The target was the integration host factor-like helix-two turn-helix domain-containing protein from Collinsella intestinalis.

Target sequence: MSGVLPELTTDQRDAALRKAIEARRERAAAKEAIKAGTVRPAEIIRAPEGPYSKMRLFEFLTACPGIGPTTARKIIVALGVGEGRRLRGLGPRQKSRLAEAVTAIANGEPASSAICRAIES

Starting minibinder: MEARIRSIRYPRNPRGSRYYKIIVLYELKLPSGEKKRVFMVLPGVPRRKYRKVKRELRKRKREKGLTFERQKKIFSKYADYEIYNLD

Structure prediction before any mutation:
Amino acid sequence: MSGVLPELTTDQRDAALRKAIEARRERAAAKEAIKAGTVRPAEIIRAPEGPYSKMRLFEFLTACPGIGPTTARKIIVALGVGEGRRLRGLGPRQKSRLAEAVTAIANGEPASSAICRAIES
Amino acid sequence: MEARIRSIRYPRNPRGSRYYKIIVLYELKLPSGEKKRVFMVLPGVPRRKYRKVKRELRKRKREKGLTFERQKKIFSKYADYEIYNLD
């Protein structure tokens, strides 16, 4: 058995593929939990754990009820961060602004009002 | 149409940045009397112009009567901008 090859073996490649599929499945389940209301987005924002910590802002926001792609993009721009930013990469003030915006929309406020409050807070 | 600055945000920039971001929330008064909200993003104000732009924004926030087109023209001298409609 040669373990001196620098490239991945077939078994290592298959294991890596399985991990990728599991991660994708876990992320999808995390998004479904947000959509179903089994987790609170504001709580996730304050302490993102597991699949949520690696989740990009756009992906996270579009999973939130009442937040579509256009609204998500506006929230991200209003935060002053790049669209590729992950939840774990937000500072405390950015997390507070995001949590306020998401909570306002969940409470039935128009997205425009929620974004204005996030900018002004 | 008349434009009033409601708020200005200065997001934190990475250390050593040569370009700074500014976000400006505007309230526009349409001829109908209806109000509309937009925010202007100046995504890359050159560092050497940053103080001037901040001073200009503070001045324009205290003033009334400027049209949105006039405001855009004033700030286009300093940096590119993007407009996002909220409504």
């Amino acid at each position: 058995m040669s373990g001196v090859l620098p490239e991945l073996t077939t078994d290592q490649r298959d294991a890596a593929l399985r991990k990728a599929i599991e991660a994708r499945r876990e992320r999808a389940a995390a998004k479904e939990a947000i959509k179903a209301g089994t987790v609170r987005p504001a709580e996730i924002i304050r302490a993102p754990e597991g699949p949520y910590s690696k989740m990009r802002l756009f992906e996270f926001l579009t999973a939130c009820p009442g937040i579509g792609p256009t609204t998500a993009r506006k929230i991200i721009v209003a935060l002053g961060v790049g669209e590729g930013r992950r939840l774990r990469g937000l500072g405390p003030r950015q997390k507070s602004r995001l949590a306020e915006a998401v909570t306002a929309i969940a409470n039935g406020e128009p997205a425009s009002s929620a974004i204005c409050r996030a900018i002004e807070s | 149409m008349e434009a009033r600055i409601r708020s200005i945000r200065y997001p934190r920039n990475p250390r050593g940045s040569r370009y700074y971001k500014i976000i400006v929330l505007y309230e526009l008064k349409l001829p109908s009397g209806e109000k509309k909200r937009v925010f202007m993003v100046l995504p890359g104000v050159p560092r050497r112009k940053y103080r001037k732009v901040k001073r200009e924004l503070r001045k324009r926030k205290r003033e009334k009567g400027l049209t949105f087109e006039r405001q855009k023209k004033i700030f286009s001298k300093y940096a590119d901008y993007e407009i996002y409609n909220l409504d």

All structures and changes in binding described here were computed, and none was measured at the bench.

Round 1 made the binder changes Arg9→Leu/Leu25→Val/Phe39→Ser on three strands. Arg9 had hydrogen-bonded to the target's Ala78 backbone and leaned on its Arg97 and Ile119. Leu25 had covered target Cys116, Ile119 and Glu120, and Phe39 had lain across target Lys74, Val77, Ala78, Ile115 and Ile119. The variant was predicted to bind far more weakly and could not be placed reliably. Shrinking two hydrophobic side chains probably stripped away too much buried surface, though the loss of Arg9 may also have counted.

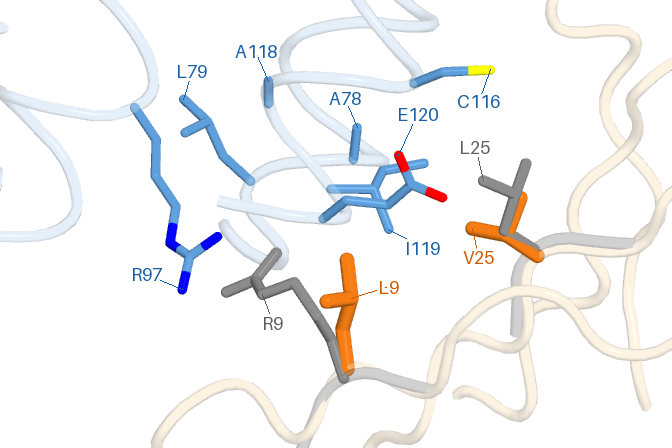
Arg9→Leu/Leu25→Val laid onto the earlier pose near target Ala78, Arg97, Cys116 and Ile119, with old side chains gray, new ones orange and target residues blue. Each close-up shows one of several predicted models, with close polar atoms joined by dashes; only those that persist from model to model count as bonds in the text.

Round 2 tried Phe39→Met/Gln71→Glu/Asp87→Glu. Phe39 bridged two target helices, Gln71 had no lasting contact, and the terminal Asp87 hydrogen-bonded to target Ser112. This was a better predicted binder and became the current lead. Met39 kept target Val77, Ala78 and Ile119, while Glu87 only grazed Ser112 and Glu71 stayed clear. A flexible methionine may suit this hydrophobic patch better than a rigid ring, but its contribution was not isolated.

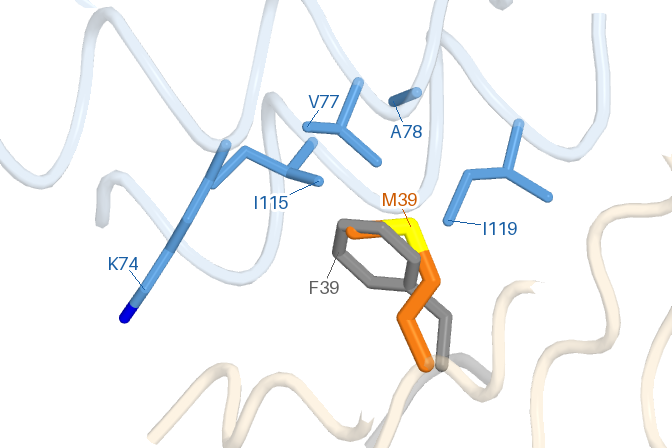
Phe39→Met beside target Lys74, Val77, Ala78, Ile115 and Ile119.

In round 3, Tyr84→Phe/Leu86→Ala altered the binder's C-terminal end, where Tyr84 rested on target Val77 and Leu86 on target Ser112 and Ile115. The result was a much poorer predicted binder with no dependable docking. Alanine probably could not fill the leucine's space, although the missing tyrosine hydroxyl could also have mattered.

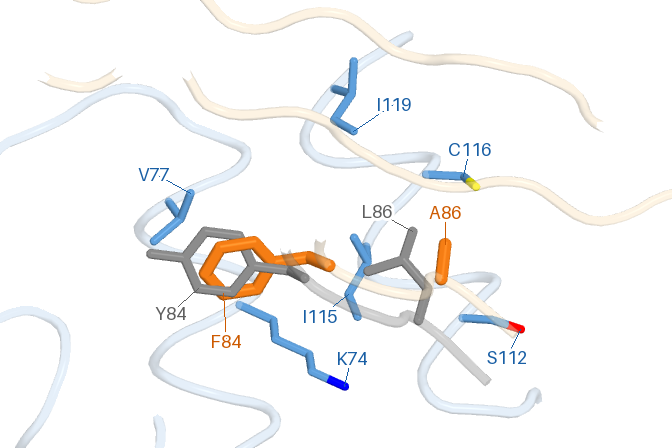
Tyr84→Phe/Leu86→Ala near target Val77, Ser112 and Ile115.

Round 4 combined Met39→Phe/Gly65→Lys/Glu87→Asp. Met39 sat on target Val77, Ala78 and Ile119, Gly65 lay in a loop off the interface, and Glu87 brushed target Ser112. Predicted binding was far weaker. Asp87 regained its hydrogen bond, but Phe39 missed Ile119, and binder Arg9 lost hydrogen bonds to the backbone of target Ala78 and Leu79. The ring may have shifted the binder, or its loop may have needed glycine's flexibility.

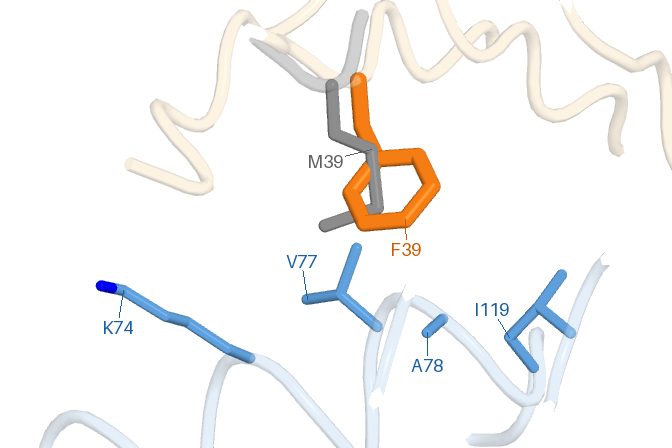
Met39→Phe against target Val77, Ala78 and Ile119.

Ser7→Lys/Met39→Leu followed in round 5, replacing a first-strand serine that touched target Glu120 and the methionine on the hydrophobic patch. The variant was predicted to bind about as tightly as the current lead, which was retained. Leu39 reached only target Ala78, while Lys7 lay along target Ile119 and Glu120. Binder Arg9 moved its hydrogen bonds to the backbone of target Ile119 and Ser121, so gains and losses may have cancelled.

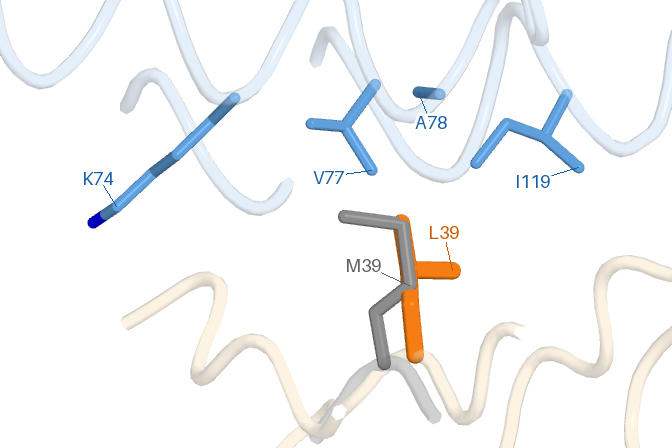
Met39→Leu with target Val77, Ala78 and Ile119.

Round 6 introduced Ser7→Ala/Pro43→Lys/Lys64→Gly. Of these binder residues, only Ser7 had met the target consistently, at Glu120. The design was predicted to bind more tightly and took over as the current lead. Ala7 still touched Glu120, the other two stayed off the target, and binder Leu86 slipped from target Ser112. The contacts did not explain the gain, which may have come from relieving strain in the binder's strand or loop.

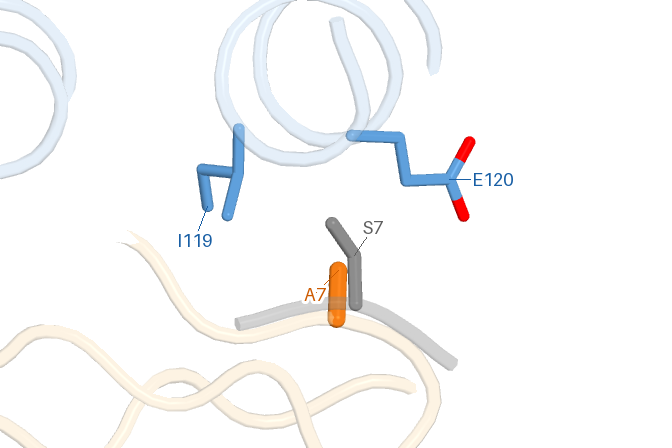
Ser7→Ala next to target Ile119 and Glu120.

In round 7 the changes were Arg37→Trp/Glu87→Leu. Arg37, on the third strand, lay against target Cys116 and formed a salt bridge with target Glu120, while Glu87 skimmed target Ser112. A far poorer predicted binder emerged. Trp37 kept Cys116 without the salt bridge, and Leu87 found little to hold. The bulky indole may have fitted badly, or the exposed terminus may have preferred an acidic residue.

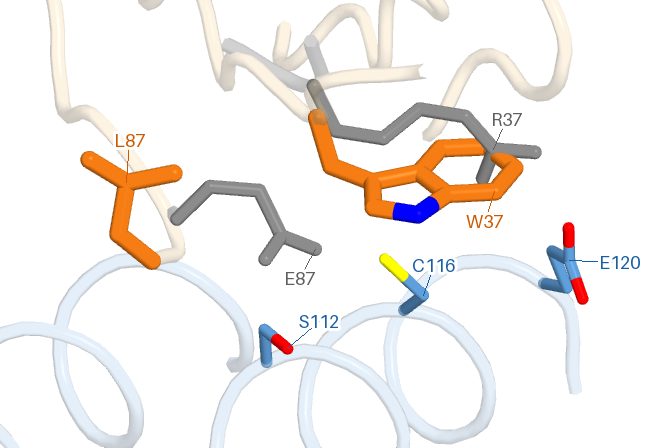
Arg37→Trp/Glu87→Leu near target Ser112, Cys116 and Glu120.

Round 8 tested Arg6→Lys/Ala7→Tyr/Leu25→Phe. Arg6 had only a glancing contact with target Glu120, Ala7 rested on it, and Leu25 spanned target Cys116, Ile119 and Glu120. The variant was predicted to bind much more weakly. Tyr7 reached Ile119, but Phe25 lost Glu120, and binder Arg37 and Met39 came off Cys116 and Ile119, respectively. Two new rings probably crowded this helix and displaced their neighbors.

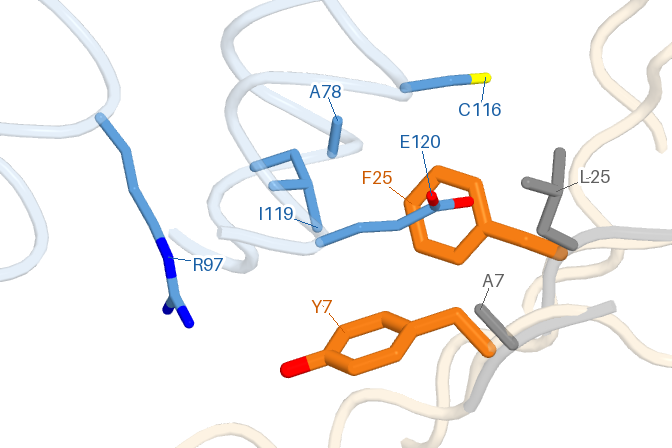
Ala7→Tyr/Leu25→Phe against target Cys116, Ile119 and Glu120.

Round 9 was chemically conservative: Arg9→Lys/Arg47→Lys/Glu87→Asp. Arg9 lay on target Ile119 and Arg97, despite sharing the latter's charge. Arg47 was on a binder helix off the interface, and Glu87 grazed target Ser112. Predicted binding was essentially unchanged, and the changes were not kept. Lys9 stayed on Ile119 and hydrogen-bonded to the backbone of target Ala78 and Ala118, while Asp87 bonded to Ser112. Either long, basic side chain seemed to serve at position 9.

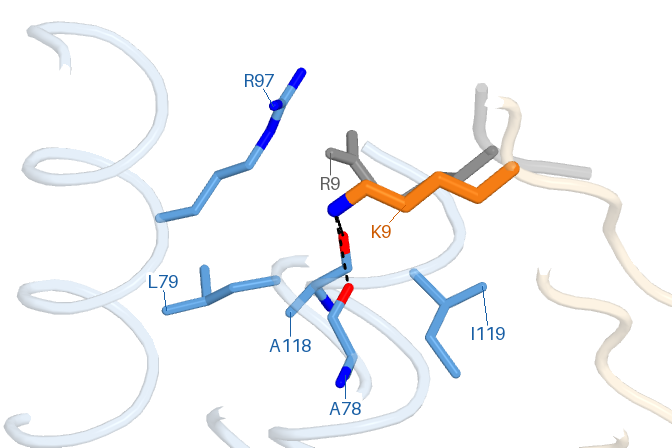
Arg9→Lys among target Ala78, Arg97, Ala118 and Ile119.

Round 10 brought Arg6→Asn/Arg9→Glu/Leu25→Val, replacing the binder residues beside target Glu120, on Arg97 and Ile119, and over Cys116, respectively. This was a far poorer predicted binder, with no trustworthy pose. Glutamate might have complemented Arg97, but it cannot donate hydrogen bonds to nearby backbone carbonyls. The shorter Val25, shared with round 1, was another plausible cause.

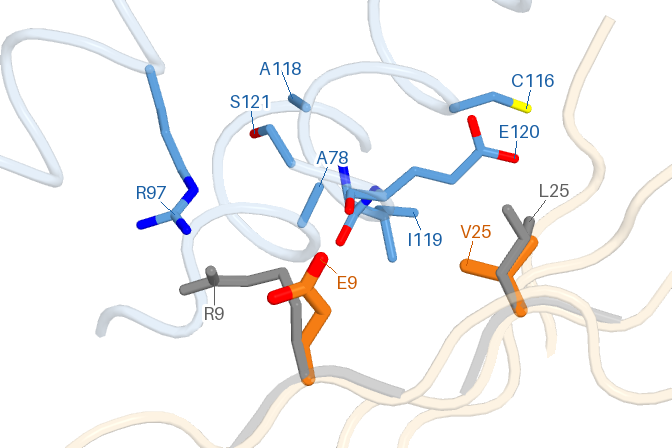
Arg9→Glu/Leu25→Val overlaid on the earlier pose near target Arg97, Cys116, Ile119 and Glu120.

For round 11, Leu25→Phe/Asn85→Lys/Leu86→Met changed the leucine over target Cys116 and Ile119, the asparagine whose backbone hydrogen-bonded to target Lys74, and the leucine on target Ile115. The variant was predicted to bind far more weakly, and its placement was uncertain. Both leucine sites may be sensitive to shape, and Lys85 could have been repelled by Lys74.

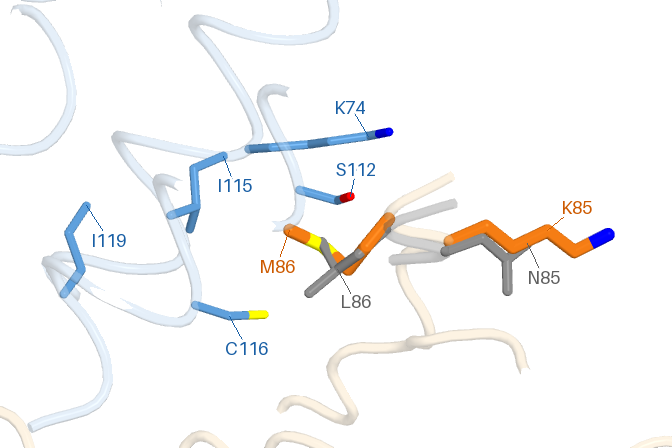
Asn85→Lys/Leu86→Met near target Lys74, Ser112 and Ile115.

Round 12 used Arg6→Ser/Leu25→Phe/Glu87→Lys. Arg6 and Glu87 were peripheral, just reaching target Glu120 and Ser112, whereas Leu25 sat squarely on the helix between those residues. Predicted binding became much weaker, and no convincing complex formed. Phe25 was the common thread with rounds 8 and 11, suggesting that a ring fitted poorly there, though the terminal charge reversal could have contributed.

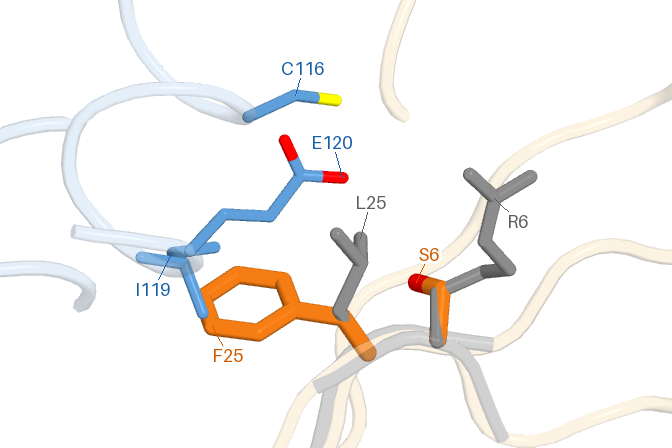
Arg6→Ser/Leu25→Phe superimposed on the earlier pose by target Cys116, Ile119 and Glu120.

Round 13 paired Arg37→Pro/Glu87→Asp, replacing the arginine that touched target Cys116 and bridged to Glu120, and shortening the residue near target Ser112. The variant was a better predicted binder and became the current lead. Pro37 kept Cys116, and binder Arg6 now lay on that cysteine and made the Glu120 salt bridge. Asp87 hardly engaged, but binder Leu86 gained target Lys74 and Ser112. The compact proline may have made room for Arg6, although neither change was tested alone.

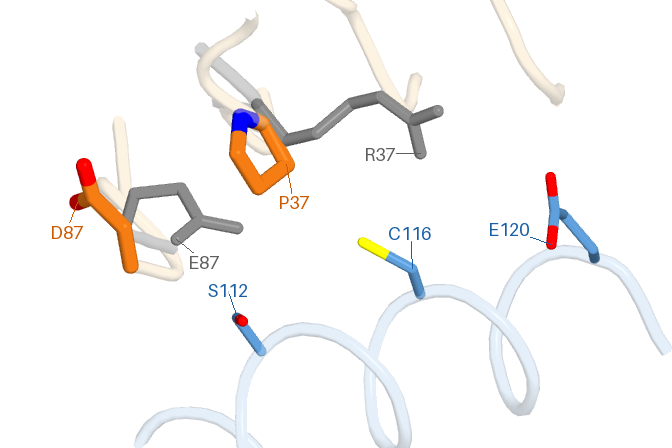
Arg37→Pro/Glu87→Asp beside target Ser112, Cys116 and Glu120.

In round 14, Arg6→Lys/Pro37→Arg/Met39→Phe changed both of those contacts with target Cys116, along with the methionine on target Val77, Ala78 and Ile119. The design was predicted to bind much more weakly. Lys6 left the target, and Arg37 touched Cys116 without bridging to Glu120. Phe39 added target Lys74 and Ile115, so its broader contact was not enough. Leaving Glu120 without a charged partner may have been part of the cost.

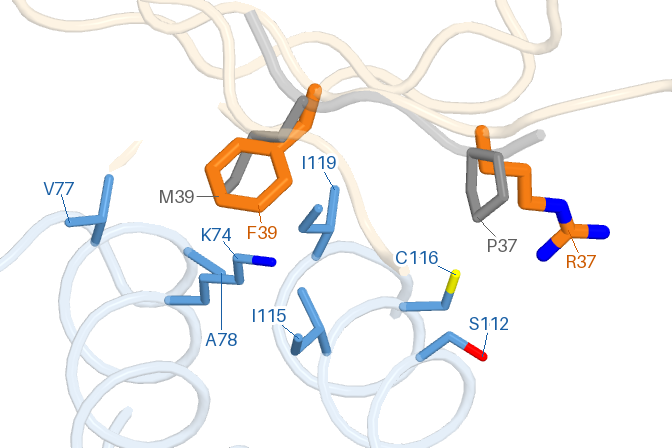
Pro37→Arg/Met39→Phe against target Val77, Ala78, Ile115, Cys116 and Ile119.

Leu25→Glu/Leu86→Met came in round 15. Leu25 covered target Cys116, Ile119 and Glu120, and Leu86 nestled among target Lys74, Ser112 and Ile115. The variant was a much poorer predicted binder and had no reliable pose. A carboxylate on a hydrophobic patch, next to the acidic Glu120, was the likelier problem, but Met86 could not be cleared.

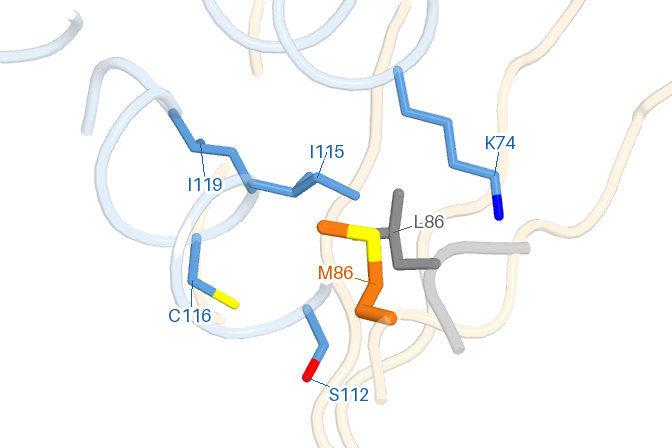
Leu86→Met among target Lys74, Ser112 and Ile115.

Round 16 made Leu25→Val/Pro37→Leu/Met39→Trp, in the binder's central cluster over target Val77, Ala78, Cys116 and Ile119. Binding was predicted to be far weaker, and the docking was unresolved. All three replacements were nonpolar, which suggested that this surface needed particular shapes as well as hydrophobicity.

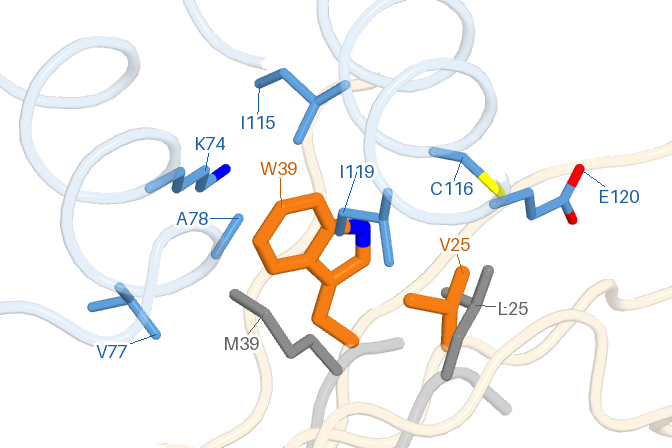
Leu25→Val/Met39→Trp near target Val77, Ala78, Cys116 and Ile119.

Round 17 tried Lys21→Ile/Leu25→Arg/Leu86→Phe. Lys21 only brushed the target's Gly80 and Val81 loop, while the leucines lay on its Cys116 to Glu120 stretch and around its Ile115. This gave a far poorer predicted binder that could not be positioned with confidence. Arg25 could in principle have paired with Glu120, but probably at the price of burying charge, and Phe86 may have been too large.

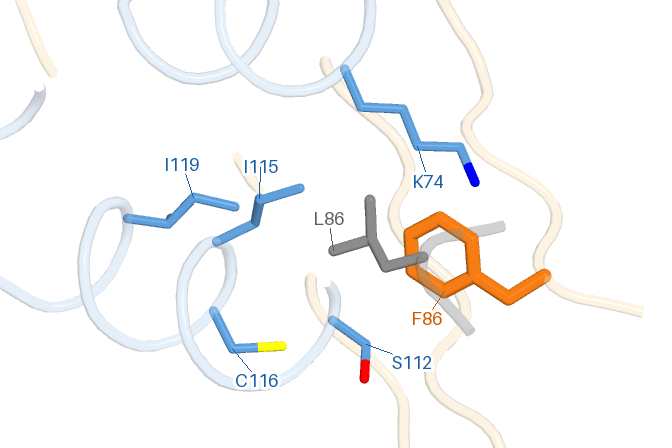
Leu86→Phe laid onto the earlier pose near target Lys74, Ser112 and Ile115.

In round 18, Arg9→Ser/Ile23→Met replaced the arginine on target Arg97 and Ile119 and the second-strand isoleucine on target Ala78. The variant was predicted to bind more weakly, though the drop was not severe. Ser9 hydrogen-bonded to Arg97, Met23 shifted to target Gly80, and new backbone hydrogen bonds appeared. However, binder Met39 lost target Val77 and Ile119, and Leu25 lost target Glu120. The added polar contacts apparently did not repay the looser packing.

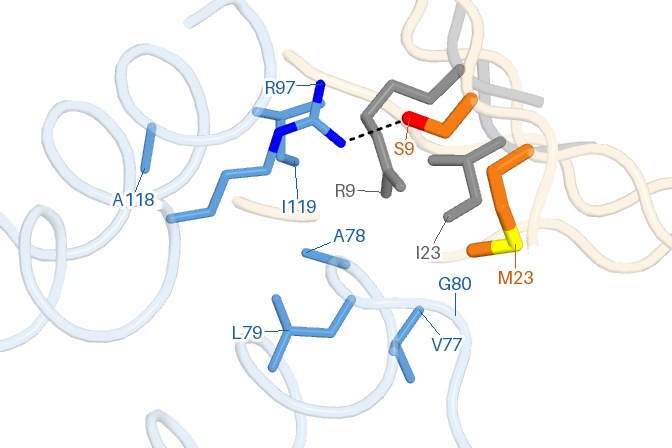
Arg9→Ser/Ile23→Met near target Ala78, Gly80, Arg97 and Ile119.

Round 19 combined Arg6→Val/Pro37→Arg/Met39→Gly. Arg6 held the salt bridge to target Glu120, Pro37 touched target Cys116, and Met39 covered target Val77, Ala78 and Ile119. Predicted binding was much weaker, with no credible pose. Glycine probably left the hydrophobic patch bare and loosened the strand, compounding the loss of Arg6.

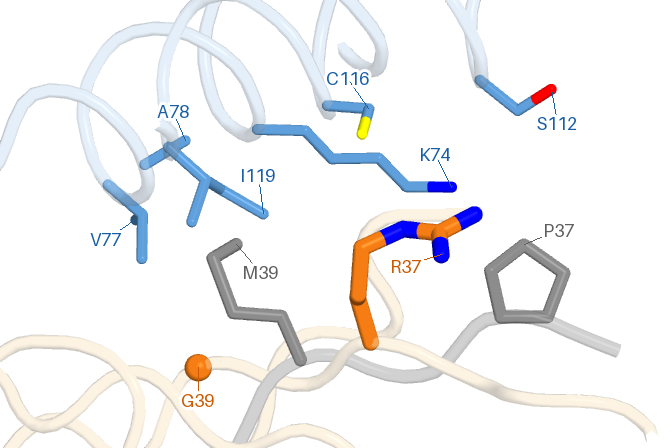
Pro37→Arg/Met39→Gly near target Val77, Ala78, Cys116 and Ile119.

The best design was the one from round 13, a far better predicted binder than the start, with a confidently modelled interface. It carried Ser7→Ala/Arg37→Pro/Phe39→Met/Pro43→Lys/Lys64→Gly/Gln71→Glu, and position 87 had returned to its original aspartate.

Final sequence: MEARIRAIRYPRNPRGSRYYKIIVLYELKLPSGEKKPVMMVLKGVPRRKYRKVKRELRKRKREGGLTFEREKKIFSKYADYEIYNLD

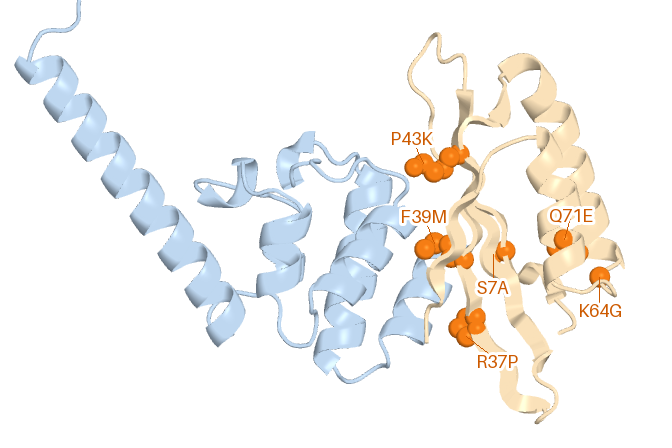
The final complex, with the target pale blue, the binder pale orange and side chains that differ from the start shown as orange spheres.

The predictions favored a binder sheet presenting medium-sized hydrophobic side chains to the target's helices: Leu25 on Cys116 and Ile119, Met39 on Val77, Ala78 and Ile119, and Ile23 on Ala78. At the binder's tail, Leu86 covered target Ile115, Tyr84 covered target Val77, and the Asn85 backbone bonded to target Lys74. Every variant that replaced Leu25 or Leu86 was a far poorer predicted binder, although neither was ever changed alone. Leucine appeared tolerable at position 39, whereas variants with serine, glycine, tryptophan or a restored phenylalanine there fared badly.

Around that core, the predictions favored a compact Pro37 on target Cys116, with binder Arg6 paired to target Glu120, a long basic side chain at binder position 9 and an acidic one at 87. They argued against charges or rings at position 25, against much smaller side chains in the hydrophobic cluster, and against trading close packing for extra hydrogen bonds at the rim.